Researcher: A phenylalanine on the target sits where both helices of our 79-residue minibinder reach it. The target is a Globicatella protein annotated as polyketide cyclase / dehydrase and lipid transport.

Target sequence: MEVAKVLNVPIEDVFDAITLSFKQDYYANTDIELVDEEIVEGLTYIKKFGRNNQNSIRLTVKEFKRPTHYCVVYGSNQGKQEIQYQLRAITDKETEVTYIQVYEPAGIFHKANAWIMDKVFAASVKKKIEAQLTGLESFAKTTSQQINTRK

Starting binder: DKSGFELEMETVSFIFKMQKIMNKILTSAYLIAKSKKEIKTGSKKSEKENKELIKKYKKNIKEGLKDFVKVVKEFLESP

Folding the sequences together gives this model.
């Protein structure tokens, strides 16, 4: 599953927003404040989600290449999901963001389940991803303003 | 507190929840079919046991369908 969108934000500002969101999430789940140099392939932590945090998944960083590539894998007993952000500068103020989500289900019905998710829910999931990319644009604009005012 | 980036977790969470629910429904349906076949092939002791298993598996399907509707509604209604 792939969604691409041009954001009206410079590529470094988009990647700064991704980096800040990752560090905030890492801190929320581990109480550890990362520096950028610590975000490398193999970095991993447990996230809890769902009602009363009764579900957990392991996030593992697969690629963190400023300013173009962010890739993580979410693993659970239900399978794996790989999430990629690929960034390409269109101009010095515009960035093409390509979001890729690959689901590898687990269990004896994995092919049927993958088919249902692809055929029944793909449009709804893509719509949520499009909204997520719009949210990333807004977050990147807010974050870049805070960074610039500190200079 | 909530960054816009947490929206990737919403789609990740939805997909894993739906997988778990669909696995429960499909596994229960498979086990019903298996238990019905075992009744048909004639063991008297196993007939009562398989009827109780079918009742359990039907309950699991009903619960799974309720969870399916709930999770889909929550996902579609989230901002």
């Amino acid at each position: 599953m792939e969604v691409a969108k041009v954001l009206n934000v410079p590529i470094e500002d988009v990647f700064d927003a991704i980096t800040l969101s990752f560090k905030q999430d890492y801190y929320a789940n581990t109480d550890i404040e990362l520096v950028d140099e610590e975000i490398v392939e193999g970095l991993t932590y447990i996230k809890k989600f769902g009602r009363n945090n009764q579900n957990s998944i392991r996030l593992t960083v697969k690629e963190f290449k400023r300013p173009t590539h962010y890739c993580v894998v979410y693993g659970s007993n239900q399978g794996k999901q790989e999430i990629q952000y690929q960034l390409r500068a269109i101009t010095d103020k515009e960035t093409e963001v390509t979001y890729i989500q690959v689901y590898e289900p687990a269990g004896i019905f994995h092919k049927a389940n993958a088919w249902i998710m692809d055929k029944v829910f793909a449009a709804s999931v893509k719509k949520k991803i499009e909204a997520q990319l719009t949210g990333l644009e807004s977050f990147a604009k807010t974050t870049s303003q805070q960074i610039n005012t500190r200079k | 507190d909530k960054s816009g980036f947490e929206l990737e977790m919403e789609t990740v969470s939805f997909i894993f929840k739906m997988q778990k629910i669909m696995n429960k429904i499909l596994t229960s349906a498979y086990l019903i079919a298996k238990s019905k076949k075992e009744i048909k092939t004639g063991s008297k002791k196993s007939e009562k046991e398989n009827k109780e298993l079918i009742k359990k598996y039907k309950k699991n399907i009903k619960e799974g369908l309720k969870d399916f509707v709930k999770v889909v509604k929550e996902f579609l209604e989230s901002p």

Modeller: Every structure and binding effect we discuss is computed rather than measured.

Researcher: Binder E6 lies near the like-charged target D25, F14 rests on target M117, F121 and V125, and K20 contacts target Q78. Does E6Q+F14P+K20R gain or lose affinity?

Modeller: It loses predicted affinity, so the start remains the current lead. No reliable pose emerges. Proline probably disrupts the first helix, though the substitutions aren't separated.

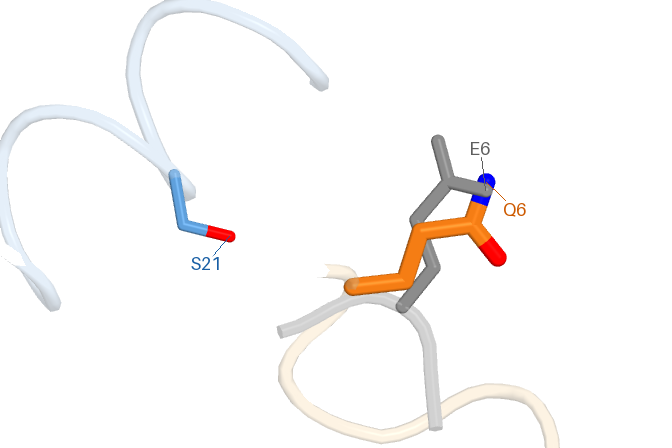
E6Q near target S21, with the old side chain gray, the new one orange and the target blue. The close-ups each come from a single predicted structure, whose polar contacts are dashed; the description keeps to bonds found in a majority of the models.

Researcher: The binder's terminal P79 only grazes target K128. Would P79W hurt its grip?

Modeller: No, predicted binding holds about steady, and proline stays. Tryptophan lies against target K127, K128 and A131, but contacts from a chain end may be too mobile to matter.

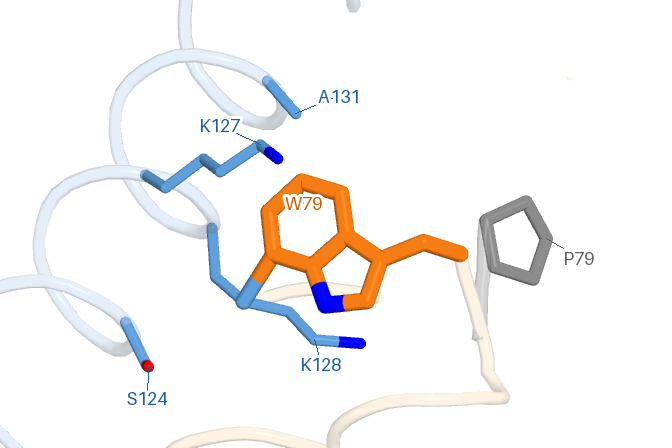
P79W with target K127, K128 and A131.

Researcher: Binder Q19, in the first helix, touches target Q78 and P105 and hydrogen-bonds to Y103, N113 and the A106 backbone. What's the verdict on Q19F?

Modeller: Favorable: stronger predicted binding, making this the current lead. The ring meets target Y103, P105, N113 and M117. Burying nonpolar surface plausibly outweighs glutamine's particular hydrogen bonds.

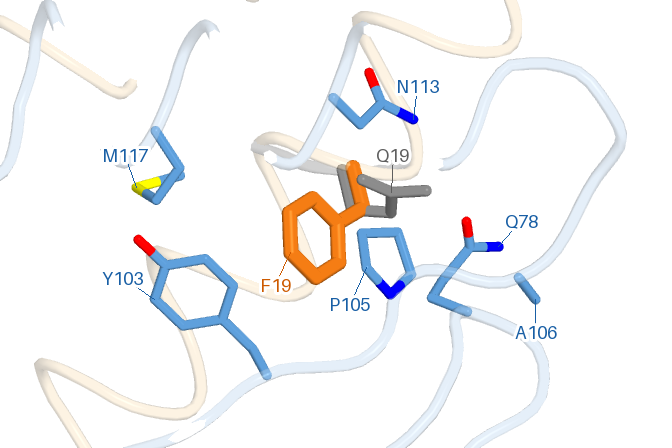
Q19F with target Y103, P105, N113 and M117.

Researcher: One turn earlier, binder I15 sits against target Q81, Y103 and M117. Which way does I15W move binding?

Modeller: Downward in the prediction, so isoleucine stays. Tryptophan keeps those partners, adds target V125 and hydrogen-bonds to Y103, but binder L7 and E8 each lose a contact. Its bulk may shift the helix.

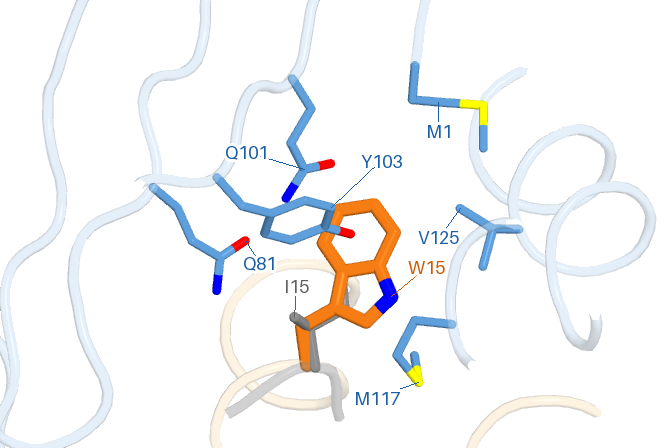
I15W with target Q81, Y103, M117 and V125.

Researcher: Binder G4, at the start of that helix, just brushes target Q132. Any binding benefit from G4W?

Modeller: Yes, a predicted benefit, and it joins F19 in the current lead. Tryptophan nestles among target I18, S21, Y85, Q132, G135, L136 and F139, hydrogen-bonding to S21. It likely fills a largely hydrophobic pocket that glycine cannot.

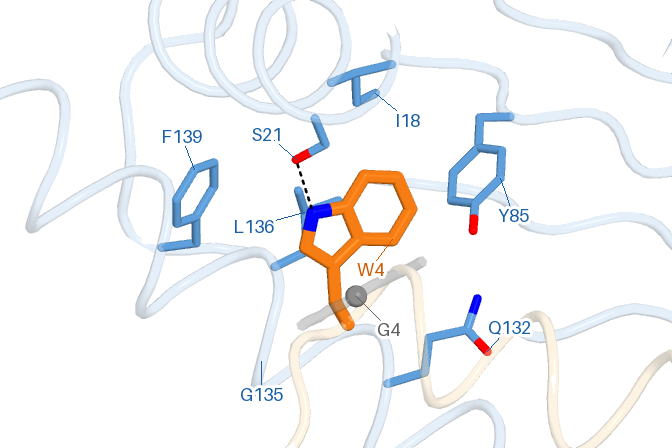
G4W with target I18, S21, Y85, L136 and F139.

Researcher: With W4 in that pocket, binder I15 touches target Q81 and Y103, and binder T27 skims target F109. Does W4N+I15W+T27I make a weaker binder?

Modeller: Yes, far weaker as modelled, so it is dropped. N4 hydrogen-bonds to target Y85 and Q132, W15 spreads onto target M117, F121 and V125, and I27 meets target F109. Lost pocket packing may compound the cost seen with I15W alone.

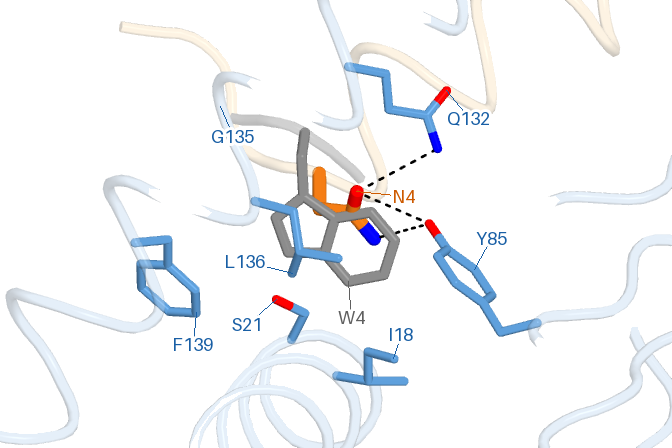
W4N with target Y85, Q132 and L136.

Researcher: Binder F5 touches target D25, F19 covers target Q78, Y103, P105 and M117, and M22 meets target N113, I116 and M117. Tell me whether F5L+F19N+M22I gains or loses affinity.

Modeller: It gains predicted affinity and becomes the current lead. L5 contacts target S21 and D25, while I22 keeps target N113 and I116. N19 hydrogen-bonds to target Q78 and N113 and the Q78 and A106 backbones. The shorter amide may fit these polar groups better than the original glutamine, but no substitution can take sole credit.

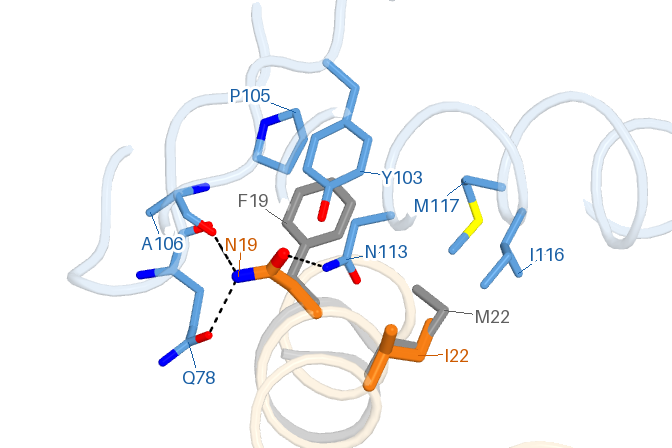
F19N+M22I with target Q78, A106, N113 and I116.

Researcher: Binder F14 lies against target M117 and F121, the phenylalanine both helices reach. Would F14I hurt the grip?

Modeller: Yes, it is expected to weaken binding, so F14 stays. Isoleucine makes no lasting target contact, probably because it is too short to reach this hydrophobic patch.

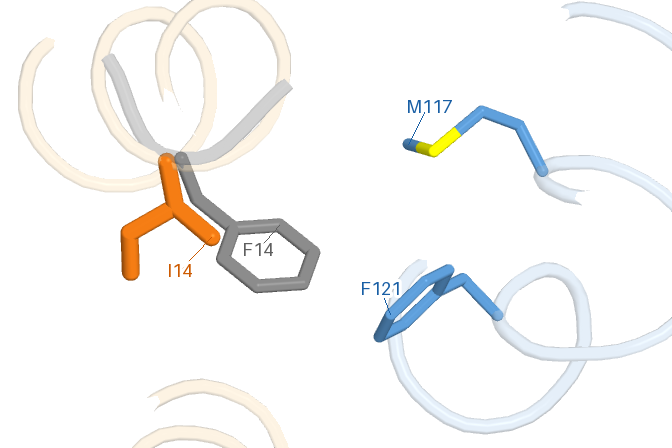
F14I with target M117 and F121.

Researcher: Binder M9 stretches across target strand residues K47, F49 and I57. What's the verdict on M9T?

Modeller: Indifferent: no real predicted change, and methionine stays. Threonine keeps only target K47 and hydrogen-bonds to it, which may offset the lost hydrophobic packing.

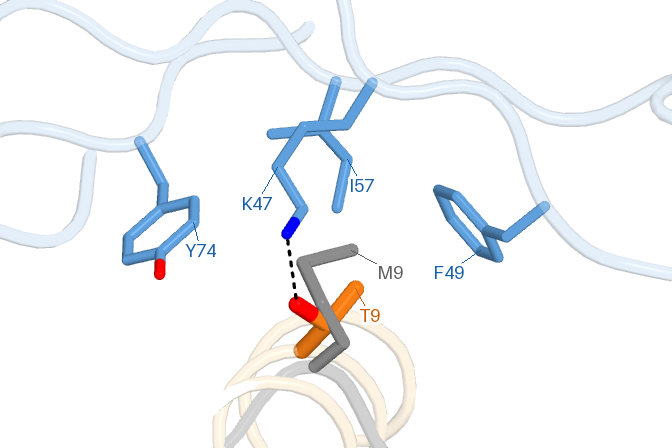
M9T with target K47, F49 and I57.

Researcher: Binder W4 occupies its pocket, I22 touches target N113 and I116, and P79 grazes target K128. In which direction does W4S+I22L+P79Q take binding?

Modeller: Downward: computed binding deteriorates, and the current lead stands. L22 and Q79 keep their predecessors' contacts, whereas S4 retains only target L136. The vacated pocket is the likeliest cause, though it isn't isolated here.

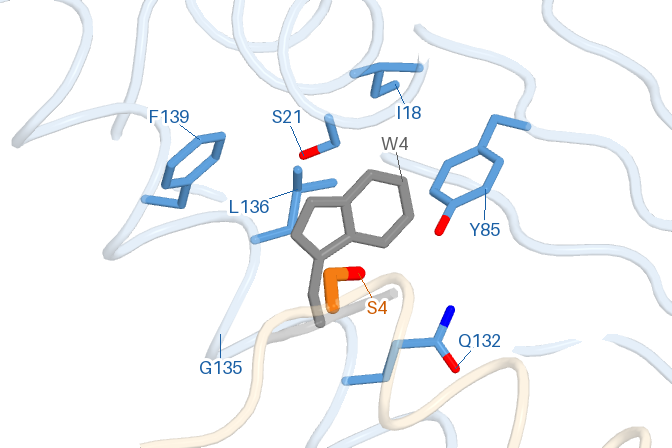
W4S with target I18, Y85, L136 and F139.

Researcher: A turn from W4, binder E8 hydrogen-bonds to target Y74, Y85 and Q132. Binder N23 bonds to target N113 and the A106 backbone. Any benefit from W4F+E8Q+N23D?

Modeller: None. It's a predicted liability and isn't kept. F4 loses target G135, F139 and the S21 hydrogen bond. Q8 preserves glutamate's side-chain bonds without its charge, while D23 loses asparagine's bonds, perhaps because aspartate cannot donate them. Each substitution could contribute.

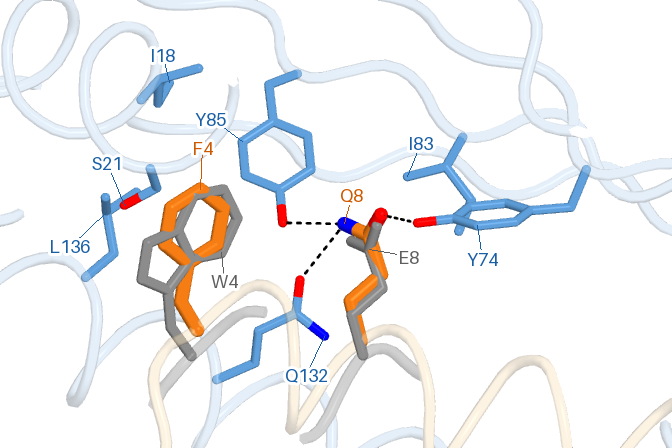
W4F+E8Q with target S21, Y74, Y85 and Q132.

Researcher: Binder N19 links target Q78, A106 and N113. Does N19H make a weaker binder?

Modeller: Yes, weaker by prediction, so asparagine stays. Histidine still bonds to target N113 and leans on Y103 and M117, but loses the Q78 and A106 bonds. Its polar ring may reproduce neither asparagine's bonding geometry nor phenylalanine's nonpolar packing.

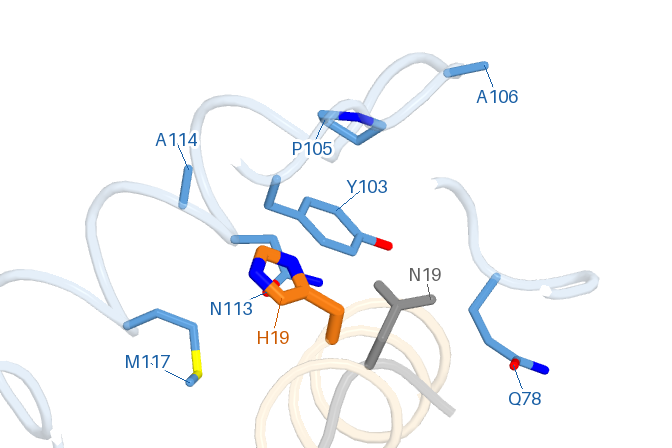
N19H with target Q78, Y103, A106 and N113.

Researcher: Binder W4 spans the target pocket between I18, Y85 and F139. Does W4G alone gain or lose affinity?

Modeller: It loses modelled affinity, so tryptophan stays. Glycine scarcely reaches target S21 and Q132. This isolates position 4 and supports the inference that filling the pocket matters in the current lead too.

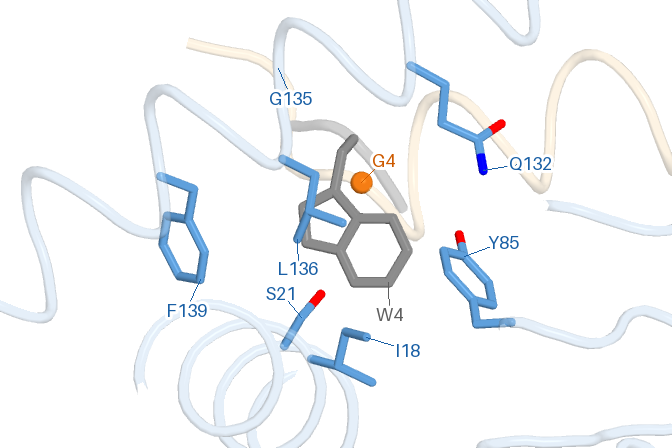
W4G with target I18, S21, Y85, Q132 and F139.

Researcher: Binder L5 touches target S21 and D25, and I15 meets target Q81, Y103 and M117. Binder F16 sits among target I57, Y74, S76, Q78 through Q81, and Y103. Would L5A+I15N+F16T hurt the grip?

Modeller: Yes, predicted binding is far weaker, and the variant is dropped. A5 keeps target D25, N15 hydrogen-bonds to target Q81, and T16 touches only target F49 and Q78. Losing the broad aromatic contact and its hydrophobic neighbor probably explains much of this, though their shares are unknown.

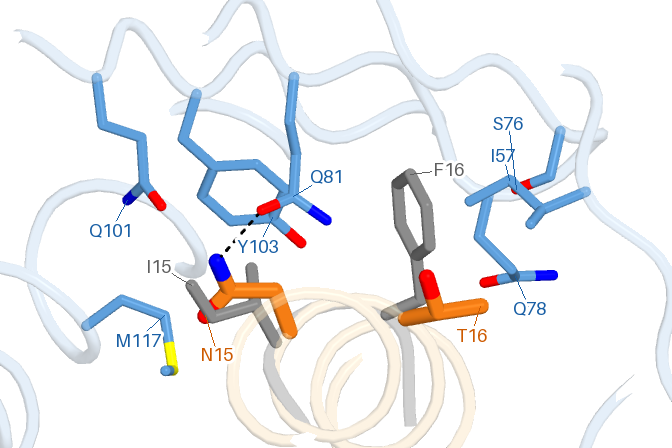
I15N+F16T with target I57, S76, Q78, Q81 and Y103.

Researcher: Binder L7 rests on target Q132, and M9 on target K47, F49 and I57. In the binder's second helix, L76 skims target S124 and K128. What's the verdict on L7S+M9T+L76M?

Modeller: Indifferent: computed binding is about the same, so the current lead stands. S7 nearly lets go of target Q132, T9 again bonds to target K47, and M76 reaches target F121 and S124. These positions may be tolerant, or gains and losses may cancel.

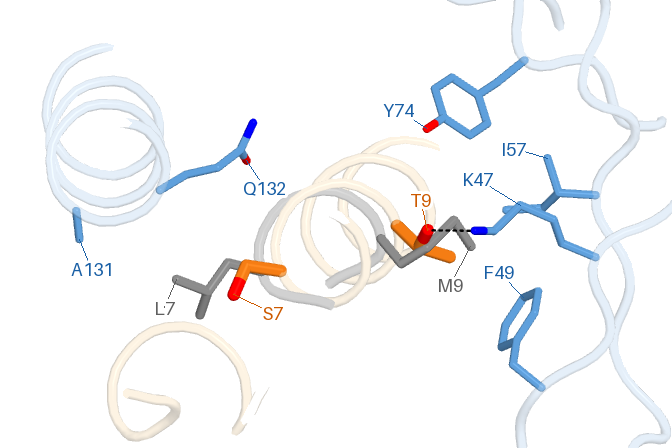
L7S+M9T with target K47, F49, I57 and Q132.

Researcher: Binder W4 fills the pocket, E8 bonds to target Y74, Y85 and Q132, and N19 to target Q78, A106 and N113. Which way does W4Y+E8Q+N19M move binding?

Modeller: Downward in the prediction, so it isn't kept. Y4 loses target I18, F139 and the S21 hydrogen bond, while Q8 keeps most contacts. M19 lies against target Q78, Y103 and P105 without asparagine's side-chain bonds. The smaller ring, lost charge and missing amide could all matter.

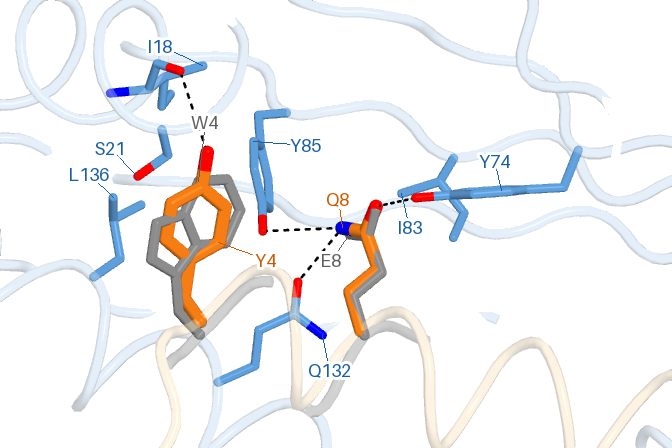
W4Y+E8Q with target I18, S21, Y74, Y85 and Q132.

Researcher: Which design comes out best overall?

Modeller: The one carrying G4W+F5L+Q19N+M22I relative to the start. It is predicted to bind far better, with a confidently modelled interface.

Its sequence: DKSWLELEMETVSFIFKMNKIINKILTSAYLIAKSKKEIKTGSKKSEKENKELIKKYKKNIKEGLKDFVKVVKEFLESP

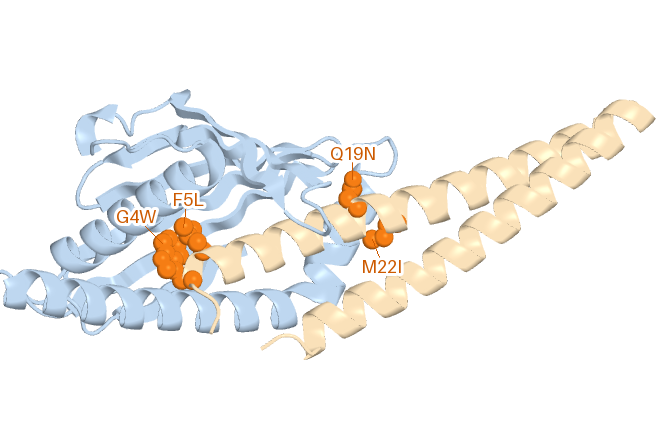
The final complex, with the target pale blue, the binder pale orange and side chains that differ from the start as orange spheres.

Researcher: What does this target want from a binder?

Modeller: The predictions favor tryptophan at binder position 4, in the pocket around target I18, Y85, L136 and F139. They favor phenylalanine at 14 against target M117 and F121, and a medium-sized hydrophobic residue such as isoleucine at 15. At 19, asparagine's compact amide appears to suit target Q78, A106 and N113, although phenylalanine also beats glutamine. Keeping binder F16, E8 and N23 looks prudent, but that evidence comes from combined substitutions, as does the case for L5 and I22.

Binder positions 9 and 79 tolerate the substitutions tried. The predictions argue against shrinking 4 or 14, tryptophan at 15 and histidine at 19, and less directly against proline within the first helix or small polar residues at 15 and 16.